Q: The target is a DUF6471 domain-containing protein from Sphingomonadaceae, possibly just one domain of it: MADTEWEAKVKGLLKAELKRRNVSYAQLVEKLAAVGVVDSEPNIRNKLSRGKFTAVFLIQCLEAIGASSLRLSDG

The starting binder is an antibody Fv: VH: QITLKESGPTLVKPTQTLTLTCTFSGFSLSNGRNGVSWIRQPPGKALEWLASIFVGDKQLNNPSLKSRLTVTKDTSKNQVVLTMTNMDPVDTATYYCARVIALFLGGTALDVWGQGTLVTVSS VL: DIQMTQSPSSLSTSVGDRVTITCRASQGIYNFLAWYQQKPGKAPKLLIYAADSLESGVASRFSGSGSGTDFTFTISSLQPEDVATYFCQQDYLFPWTFGQGTKLEIK

Modelled complex:
């Protein structure tokens, strides 16, 4: 699987979690701030468009939205 | 021991700007999952969240009041300042500051509150 | 915005009785709900966070339950010092919102 296919998978997983929880990018910025993570809506939009964000960023997002797990098989 | 105390004027005329200061001790806004929130309660009515500020520079404001609210912090003095423009008699309320802390996965709580200060807006 | 609706708006009962107050969210909020006590002339006090977690130093007669949209706050055996207004608050999405409160009195 090419790197672009892996990037598409990881952004798809994060986008699906955000959608399932009704968390917009604007809300994600605010939820991240509440747990001590500073980011901006343009930066988040860029990261999620590219799928080139760090594993640290992924974990920060999951924690901020209250996700205790990430299911790889269903998106 | 964590404490917060609101200070500022108790009487404001319509159209004037309200400035309230929250002075706190026992925690810092320079690190961790600490924040300070401003909440108000009109006499006999429900509580309303106004704004929060955390370790970053971004203030989070209630959209219904966004253009009127500014929240700033002075981390070295352990102070957070609320400025609210164009005050109106309907803004008469007790104003509280409270600590916000991340207590569980993805969530927060307002675990320590100041005593509150009643601000009356009248001519 | 997420509206929080409490019932009843007021309640009068006897010392030793079990008290139940409900809170409904206008959309799913998972367990992102807190309960506060406010005595007359005083600031609110956090009792319960994460729907069912008891804050440190809070009496064990207080409890919370629920998830999603329907939440319950319970006092297992009412004490005289529990005369207060109780309200819920969601911390799931901004703006954070509060229920309108339930005034609890003793007969």
């Amino acid at each position: 699987m090419a790197d672009t296919e892996w990037e598409a998978k990881v952004k798809g997983l994060l986008k699906a979690e955000l959608k399932r929880r009704n968390v917009s990018y604007a809300q994600l910025v605010e939820k991240l701030a509440a747990v001590g993570v500073v980011d901006s809506e343009p930066n988040i939009r860029n990261k999620l468009s590219r799928g080139k964000f760090t594993a640290v960023f992924l974990i920060q997002c999951l924690e901020a939205i209250g996700a205790s797990s990430l299911r790889l098989s269903d998106g | 021991q964590i404490t917060l105390k609101e200070s500022g004027p108790t009487l404001v005329k319509p159209t004037q700007t309200l400035t309230l200061t929250c002075t706190f001790s026992g925690f810092s806004l320079s690190n961790g999952r600490n924040g300070v929130s401003w909440i108000r309660q009109p006499p006999g009515k429900a509580l309303e969240w106004l704004a929060s500020i955390f370790v970053g520079d971004k203030q989070l404001n209630n959209p219904s009041l966004k253009s009127r609210l500014t929240v700033t912090k002075d981390t070295s003095k352990n102070q957070v300042v609320l400025t609210m423009t164009n005050m109106d008699p309907v803004d008469t309320a007790t104003y509280y500051c409270a600590r916000v802390i991340a207590l569980f996965l993805g969530g927060t709580a307002l675990d320590v509150w100041g005593q509150g200060t009643l601000v009356t807006v009248s001519s | 915005d997420i509206q929080m609706t409490q019932s009843p708006s007021s309640l009068s009962t006897s010392v030793g009785d079990r008290v139940t107050i409900t809170c409904r969210a206008s959309q799913g909020i998972y367990n992102f709900l807190a309960w506060y006590q406010q005595k007359p002339g005083k600031a609110p006090k956090l009792l319960i966070y994460a729907a069912d977690s008891l804050e440190s130093g809070v009496a064990s007669r207080f409890s919370g339950s629920g998830s999603g949209t329907d939440f319950t706050f319970t006092i297992s055996s009412l004490q005289p010092e529990d005369v207060a207004t109780y309200f819920c608050q969601q911390d799931y999405l901004f703006p954070w919102t509060f229920g309108q409160g339930t005034k609890l009195e003793i007969k």

Where do they meet?

A: The site takes in the target's helical stretch from Gln27 to Val35, along with Arg21, Glu63 and the loop residues Gly36, Gly66 and Ser68. Binder residues are marked VH or VL and target residues are unmarked, with numbering sequential along each chain. Every structure and change in binding here is predicted rather than measured.

Q: What happens with VH Leu60Lys and VL Tyr92Gln together?

A: VH Leu60 rests on Glu30, while VL Tyr92 lies against Arg21 and hydrogen-bonds to it and Lys31. Computed binding goes down. The mutant has no reliable pose, so neither mutation can be singled out.

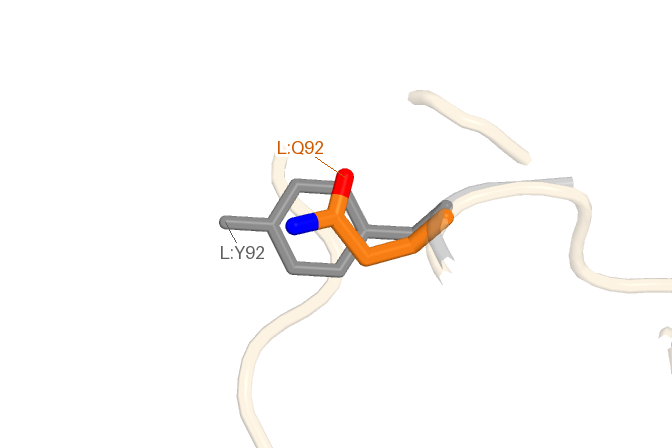
VL Tyr92Gln is overlaid on the new pose, with the old side chain gray and the new orange; target residues, blue elsewhere, are too distant to appear. In every panel, a dashed line is a polar contact in that particular model; a bond that most other predictions lack is treated as absent in the text.

Q: And VH Arg33Asp?

A: The arginine has no lasting target contact. The mutant is inferior by the score, and its placement is uncertain. Reversing the charge may be unfavorable at a site containing Glu30 and Glu63, but no contact shows this.

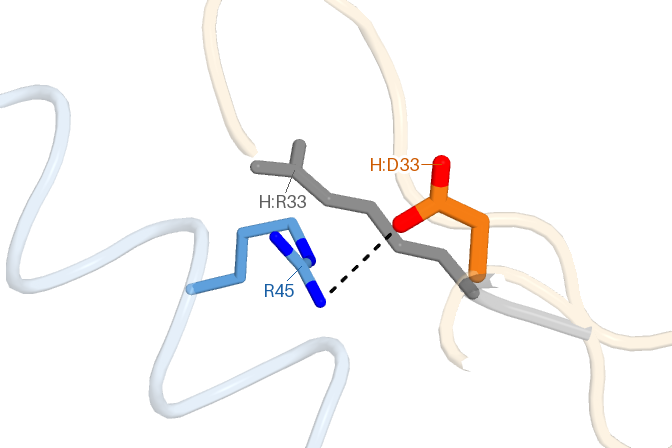
VH Arg33Asp is overlaid on the new pose, with target Arg45.

Q: What about VH Phe54Val with VH Gly106Phe?

A: VH Phe54 covers Ala33 and Ala34, and VH Gly106 makes a backbone-to-backbone hydrogen bond with Glu63. The pair is predicted to diminish binding. No dependable pose emerges, and either mutation could be responsible.

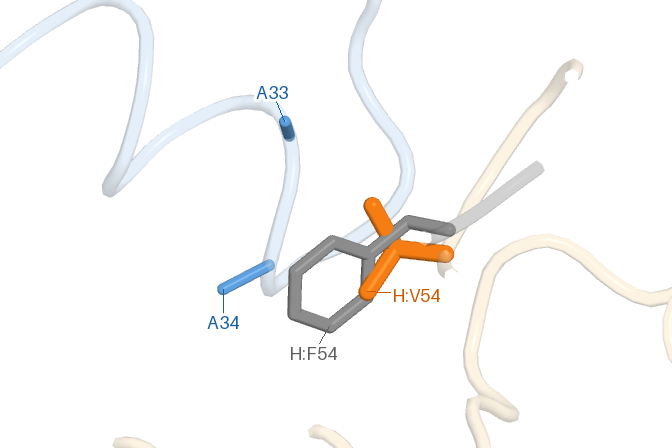
VH Phe54Val is shown with target Ala33 and Ala34.

Q: And VH Phe54Leu alone?

A: This replaces the same ring over the two alanines, and computed binding falls. The pose is again uncertain. Alanines leave a shallow surface that a broad ring may cover better than a branched side chain.

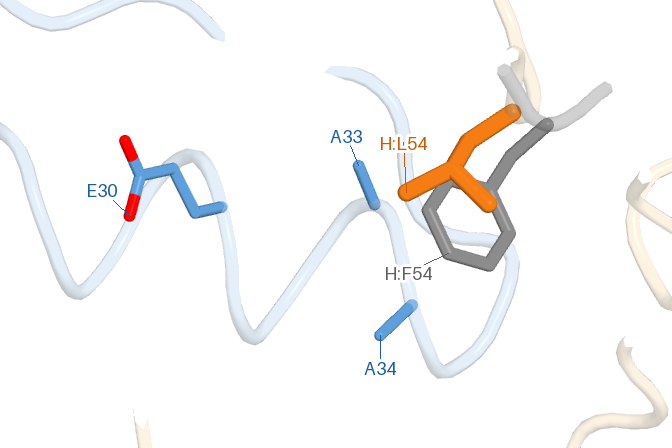
VH Phe54Leu is shown with target Glu30, Ala33 and Ala34.

Q: What does VL Tyr92Phe do?

A: It removes the hydroxyl that bonds to the backbone of Arg21. The mutant is far superior by the score and replaces the start as the working design. The ring moves from Arg21 onto Lys31, keeping its backbone hydrogen bond to that lysine. VH Ala102 now meets Val35, VL Phe32 meets Gly66 and VL Phe94 meets Ala34, although VL Phe94 loses its bond to Gln27 and VH Leu105 its packing against Glu63 and Gly66. Releasing the hydroxyl's tether may let the interface settle into a better nonpolar fit.

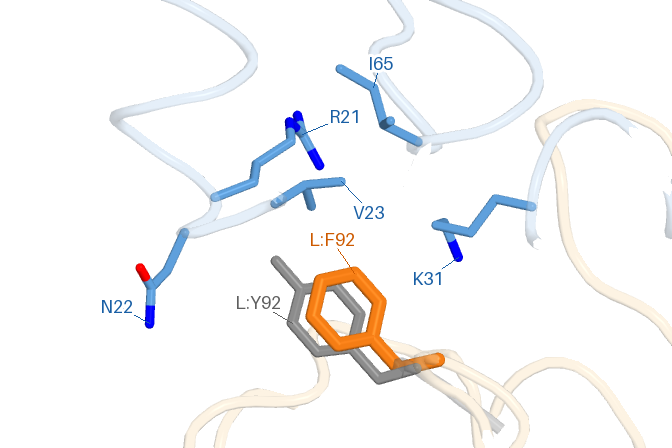
VL Tyr92Phe is shown with target Arg21, Val23, Lys31 and Ile65.

Q: How about VH Gly32Ser with VH Leu60Ile?

A: The glycine shares a backbone hydrogen bond with Gly36, and the leucine touches Glu30. Computed binding goes up, and both mutations join the working design. The serine rests against Gly36 without that bond, the isoleucine stays on Glu30, and VH Lys58 leaves Val29. These contacts neither explain the gain nor assign it to one mutation.

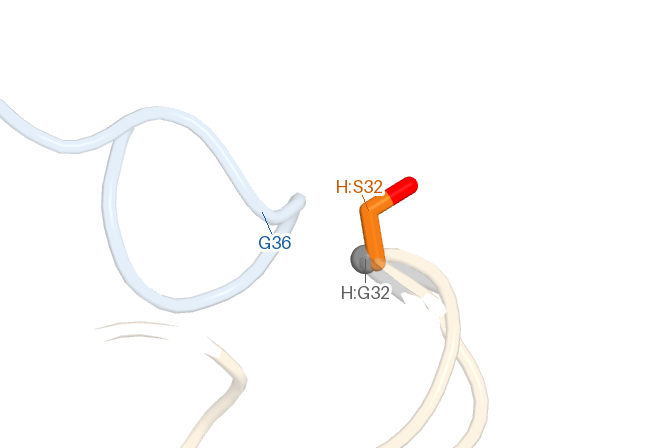
VH Gly32Ser is shown with target Gly36.

Q: And VH Gly107Lys?

A: This glycine makes no consistent contact with the target. The mutation is predicted to boost binding and is carried forward. The lysine finds no stable partner either. It might restrain the loop or complement the charge of Glu63, but that is conjecture.

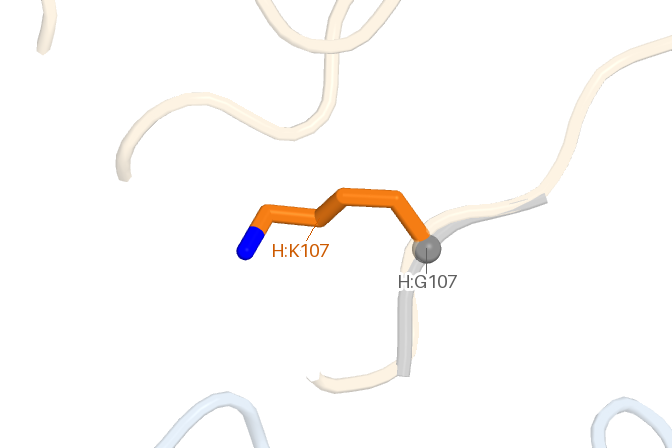
VH Gly107Lys is shown with no target residue near enough to draw.

Q: What comes of VH Leu103Asn with VL Phe32Gln?

A: VH Leu103 grazes Glu63, and VL Phe32 lies on Gly66. Computed binding drops sharply. The asparagine still grazes Glu63, while the glutamine gives up Gly66 and only brushes Lys31. Glycine exposes backbone that suits a flat ring, so that loss plausibly matters, though the two effects are not separated.

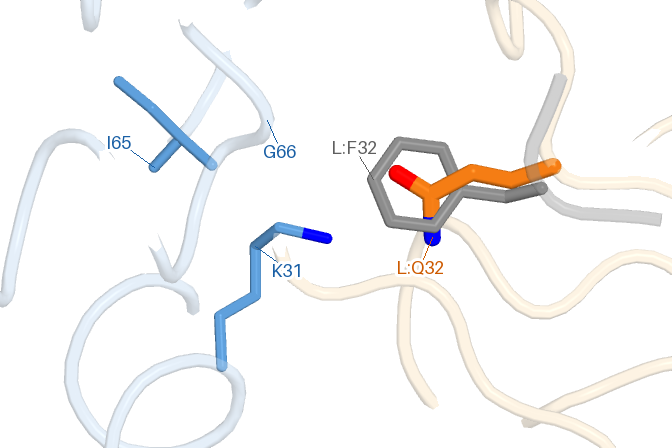
VL Phe32Gln is shown with target Lys31, Ile65 and Gly66.

Q: What about VL Tyr30His?

A: The tyrosine leans on Arg21. Predicted binding is about the same, so the working design stands. Histidine keeps the contact, suggesting that either ring can lie along the arginine.

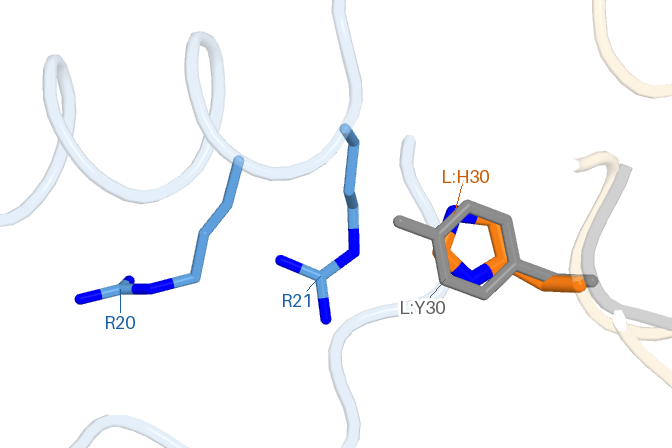
VL Tyr30His is shown with target Arg20 and Arg21.

Q: And VH Ser32Tyr?

A: The serine sits against Gly36. The mutant is roughly level by the score, and serine stays. Tyrosine only skims Val35 and Gly36, so its bulk seems to add little.

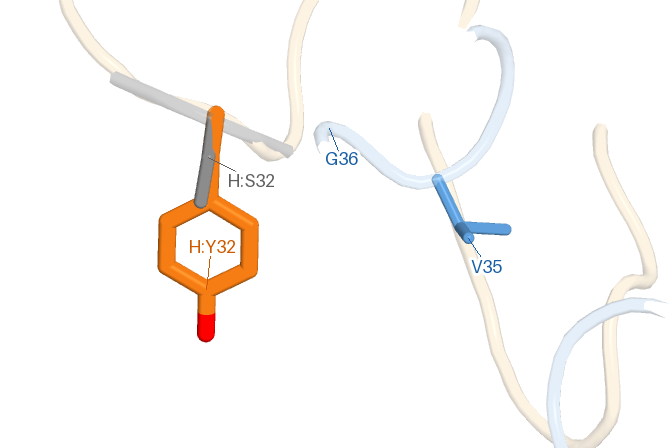
VH Ser32Tyr is shown with target Val35 and Gly36.

Q: How does VH Thr108Tyr fare with VL Tyr30Phe?

A: VH Thr108 just reaches Ala34, and VL Tyr30 contacts Arg21. The mutant is far inferior by the score. VL Phe30 keeps Arg21, and VH Tyr108 lightly touches Ala34 and Val35. Elsewhere, VH Ser32 and VH Val55 lose Gly36 and VH Phe54 loses Ala33, while VH Ile60 gains Ala33 and Ala34 and VL Phe92 gains Arg21. The bulky new tyrosine may shift VH on the helix, though this pair alone cannot establish that.

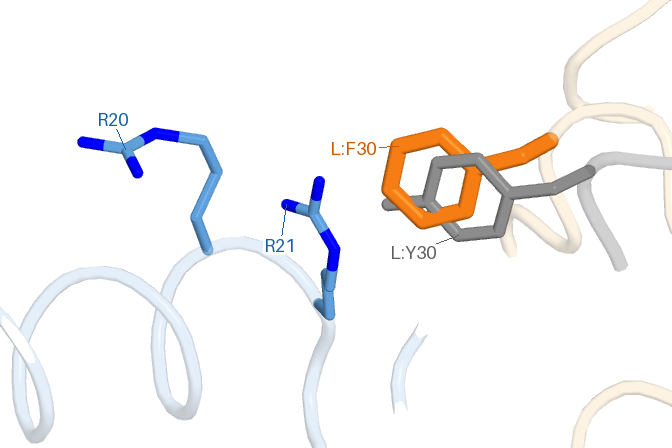
VL Tyr30Phe in the double mutant is shown with target Arg20 and Arg21.

Q: And VL Phe32Glu with VL Phe92Gln?

A: These rings lie against Gly66 and Lys31, respectively. The pair is predicted to diminish binding greatly. The glutamate forms a salt bridge with Lys31 and the glutamine retains the backbone hydrogen bond, but both ring contacts vanish. The charge pair apparently cannot replace that packing.

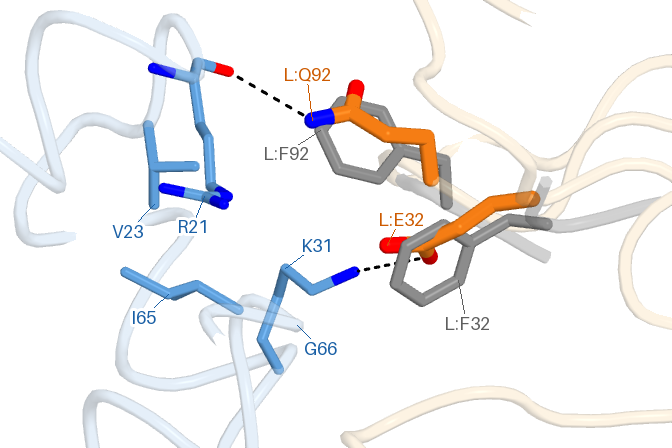
VL Phe32Glu and VL Phe92Gln are shown with target Arg21, Lys31, Ile65 and Gly66.

Q: What does VL Tyr30Phe do by itself?

A: It takes the hydroxyl off the ring beside Arg21. Computed binding is essentially unchanged, and tyrosine is retained. Phenylalanine makes the same contact, so the hydroxyl looks dispensable. This points to VH Thr108Tyr as the likely source of the loss when the two are combined.

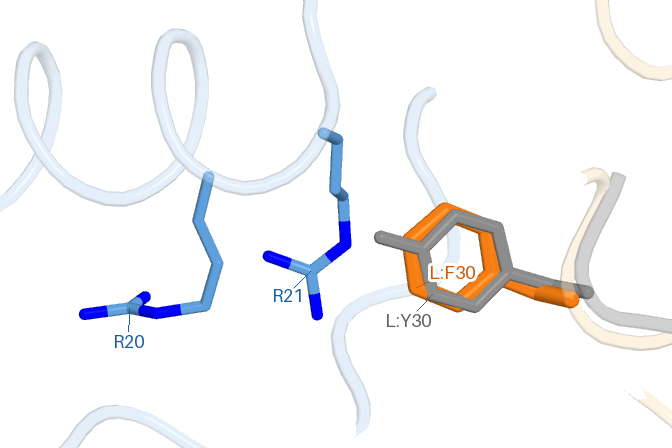
VL Tyr30Phe alone is shown with target Arg20 and Arg21.

Q: And VL Leu93Phe?

A: The leucine rests on Gln27. The mutant is comparable by the score and is not adopted. Phenylalanine reaches Val23 and Lys31 as well as Gln27, so wider contact need not mean stronger predicted binding.

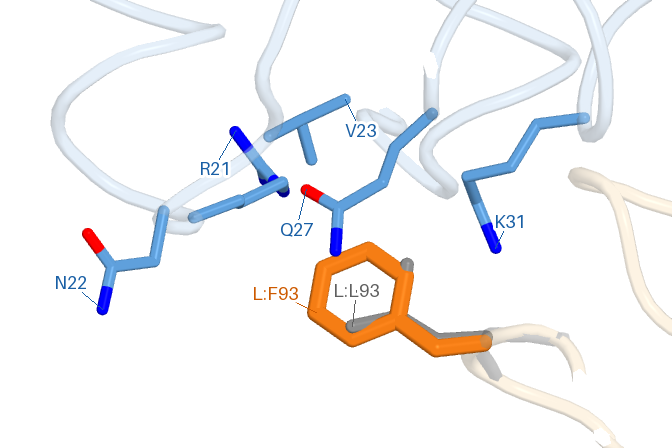
VL Leu93Phe is shown with target Val23, Gln27 and Lys31.

Q: What about VH Phe104His with VL Phe94Trp?

A: VH Phe104 has only glancing contact with Glu63, while VL Phe94 fits against Glu30 and Ala34. Computed binding goes down steeply. The histidine's contact remains marginal. The tryptophan keeps Glu30 and bonds through its backbone to Gln27 but loses Ala34, and VH Ala102 loses Val35. The larger ring may fit poorly, though the histidine could also contribute.

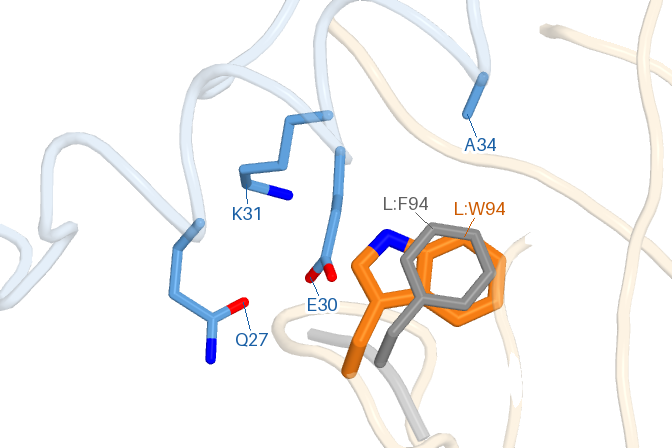
VL Phe94Trp is shown with target Gln27, Glu30, Lys31 and Ala34.

Q: And VL Phe94Asn?

A: This exchanges the ring on Glu30 and Ala34 for a small amide. The mutant is markedly inferior by the score. Asparagine touches and hydrogen-bonds to Glu30, and VL Phe92 picks up Arg21, but the same Ala34 and Val35 contacts disappear. A polar bond seems a poor trade for covering that nonpolar patch.

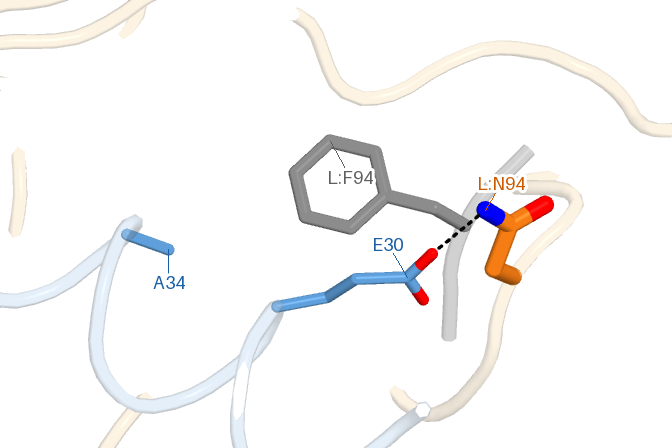
VL Phe94Asn is shown with target Glu30 and Ala34.

Q: How about VL Phe94Tyr?

A: It adds a hydroxyl to the ring against Glu30 and Ala34, and is predicted to diminish binding severely. Tyrosine contacts Glu30 and Lys31 and bonds through its backbone to Gln27, while VL Phe92 gains Arg21. The Ala34 and Val35 contacts go again, and VH Ser32 leaves Gly36. All three replacements lose Ala34, suggesting that this spot needs both the size and the nonpolar character of phenylalanine.

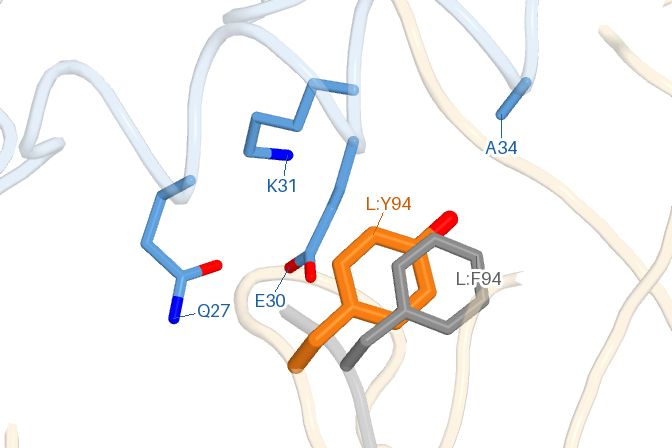
VL Phe94Tyr is shown with target Gln27, Glu30, Lys31 and Ala34.

Q: Which design ranks highest overall?

A: The working design with VH Gly32Ser, VH Leu60Ile, VH Gly107Lys and VL Tyr92Phe. It is far superior to the start by the score, and its interface is confidently predicted: VH: QITLKESGPTLVKPTQTLTLTCTFSGFSLSNSRNGVSWIRQPPGKALEWLASIFVGDKQINNPSLKSRLTVTKDTSKNQVVLTMTNMDPVDTATYYCARVIALFLGKTALDVWGQGTLVTVSS VL: DIQMTQSPSSLSTSVGDRVTITCRASQGIYNFLAWYQQKPGKAPKLLIYAADSLESGVASRFSGSGSGTDFTFTISSLQPEDVATYFCQQDFLFPWTFGQGTKLEIK

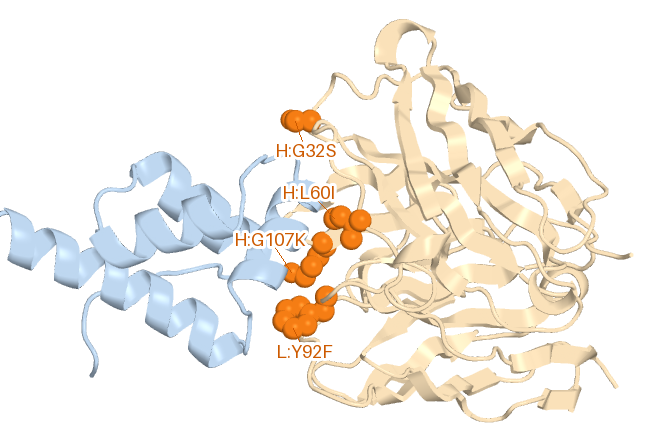
The final complex is shown with the target pale blue, the binder pale orange and the mutated side chains as orange spheres.

Q: What does this target want from a binder?

A: The predictions favor nonpolar rings against the helix and the neighboring loop. The clearest cases are VL Phe92 on Lys31 and VL Phe94 on Glu30 and Ala34, followed by VH Phe54 over Ala33 and Ala34. VL Phe32 on Gly66 has support only from paired mutations. The backbones of VH Leu105 and VH Gly106 supply hydrogen bonds to Glu63.

They also favor lysine over glycine at VH 107, arginine over aspartate at VH 33, and VH Ser32 with VH Ile60 as a pair. VL 30 accepts several rings, and VL 93 and VH 32 tolerate larger side chains. The predictions argue against a hydroxyl on the rings at VL 92 and VL 94, probably against bulk at VH 108, and against trading the central rings for polar side chains, even when a new hydrogen bond or salt bridge results.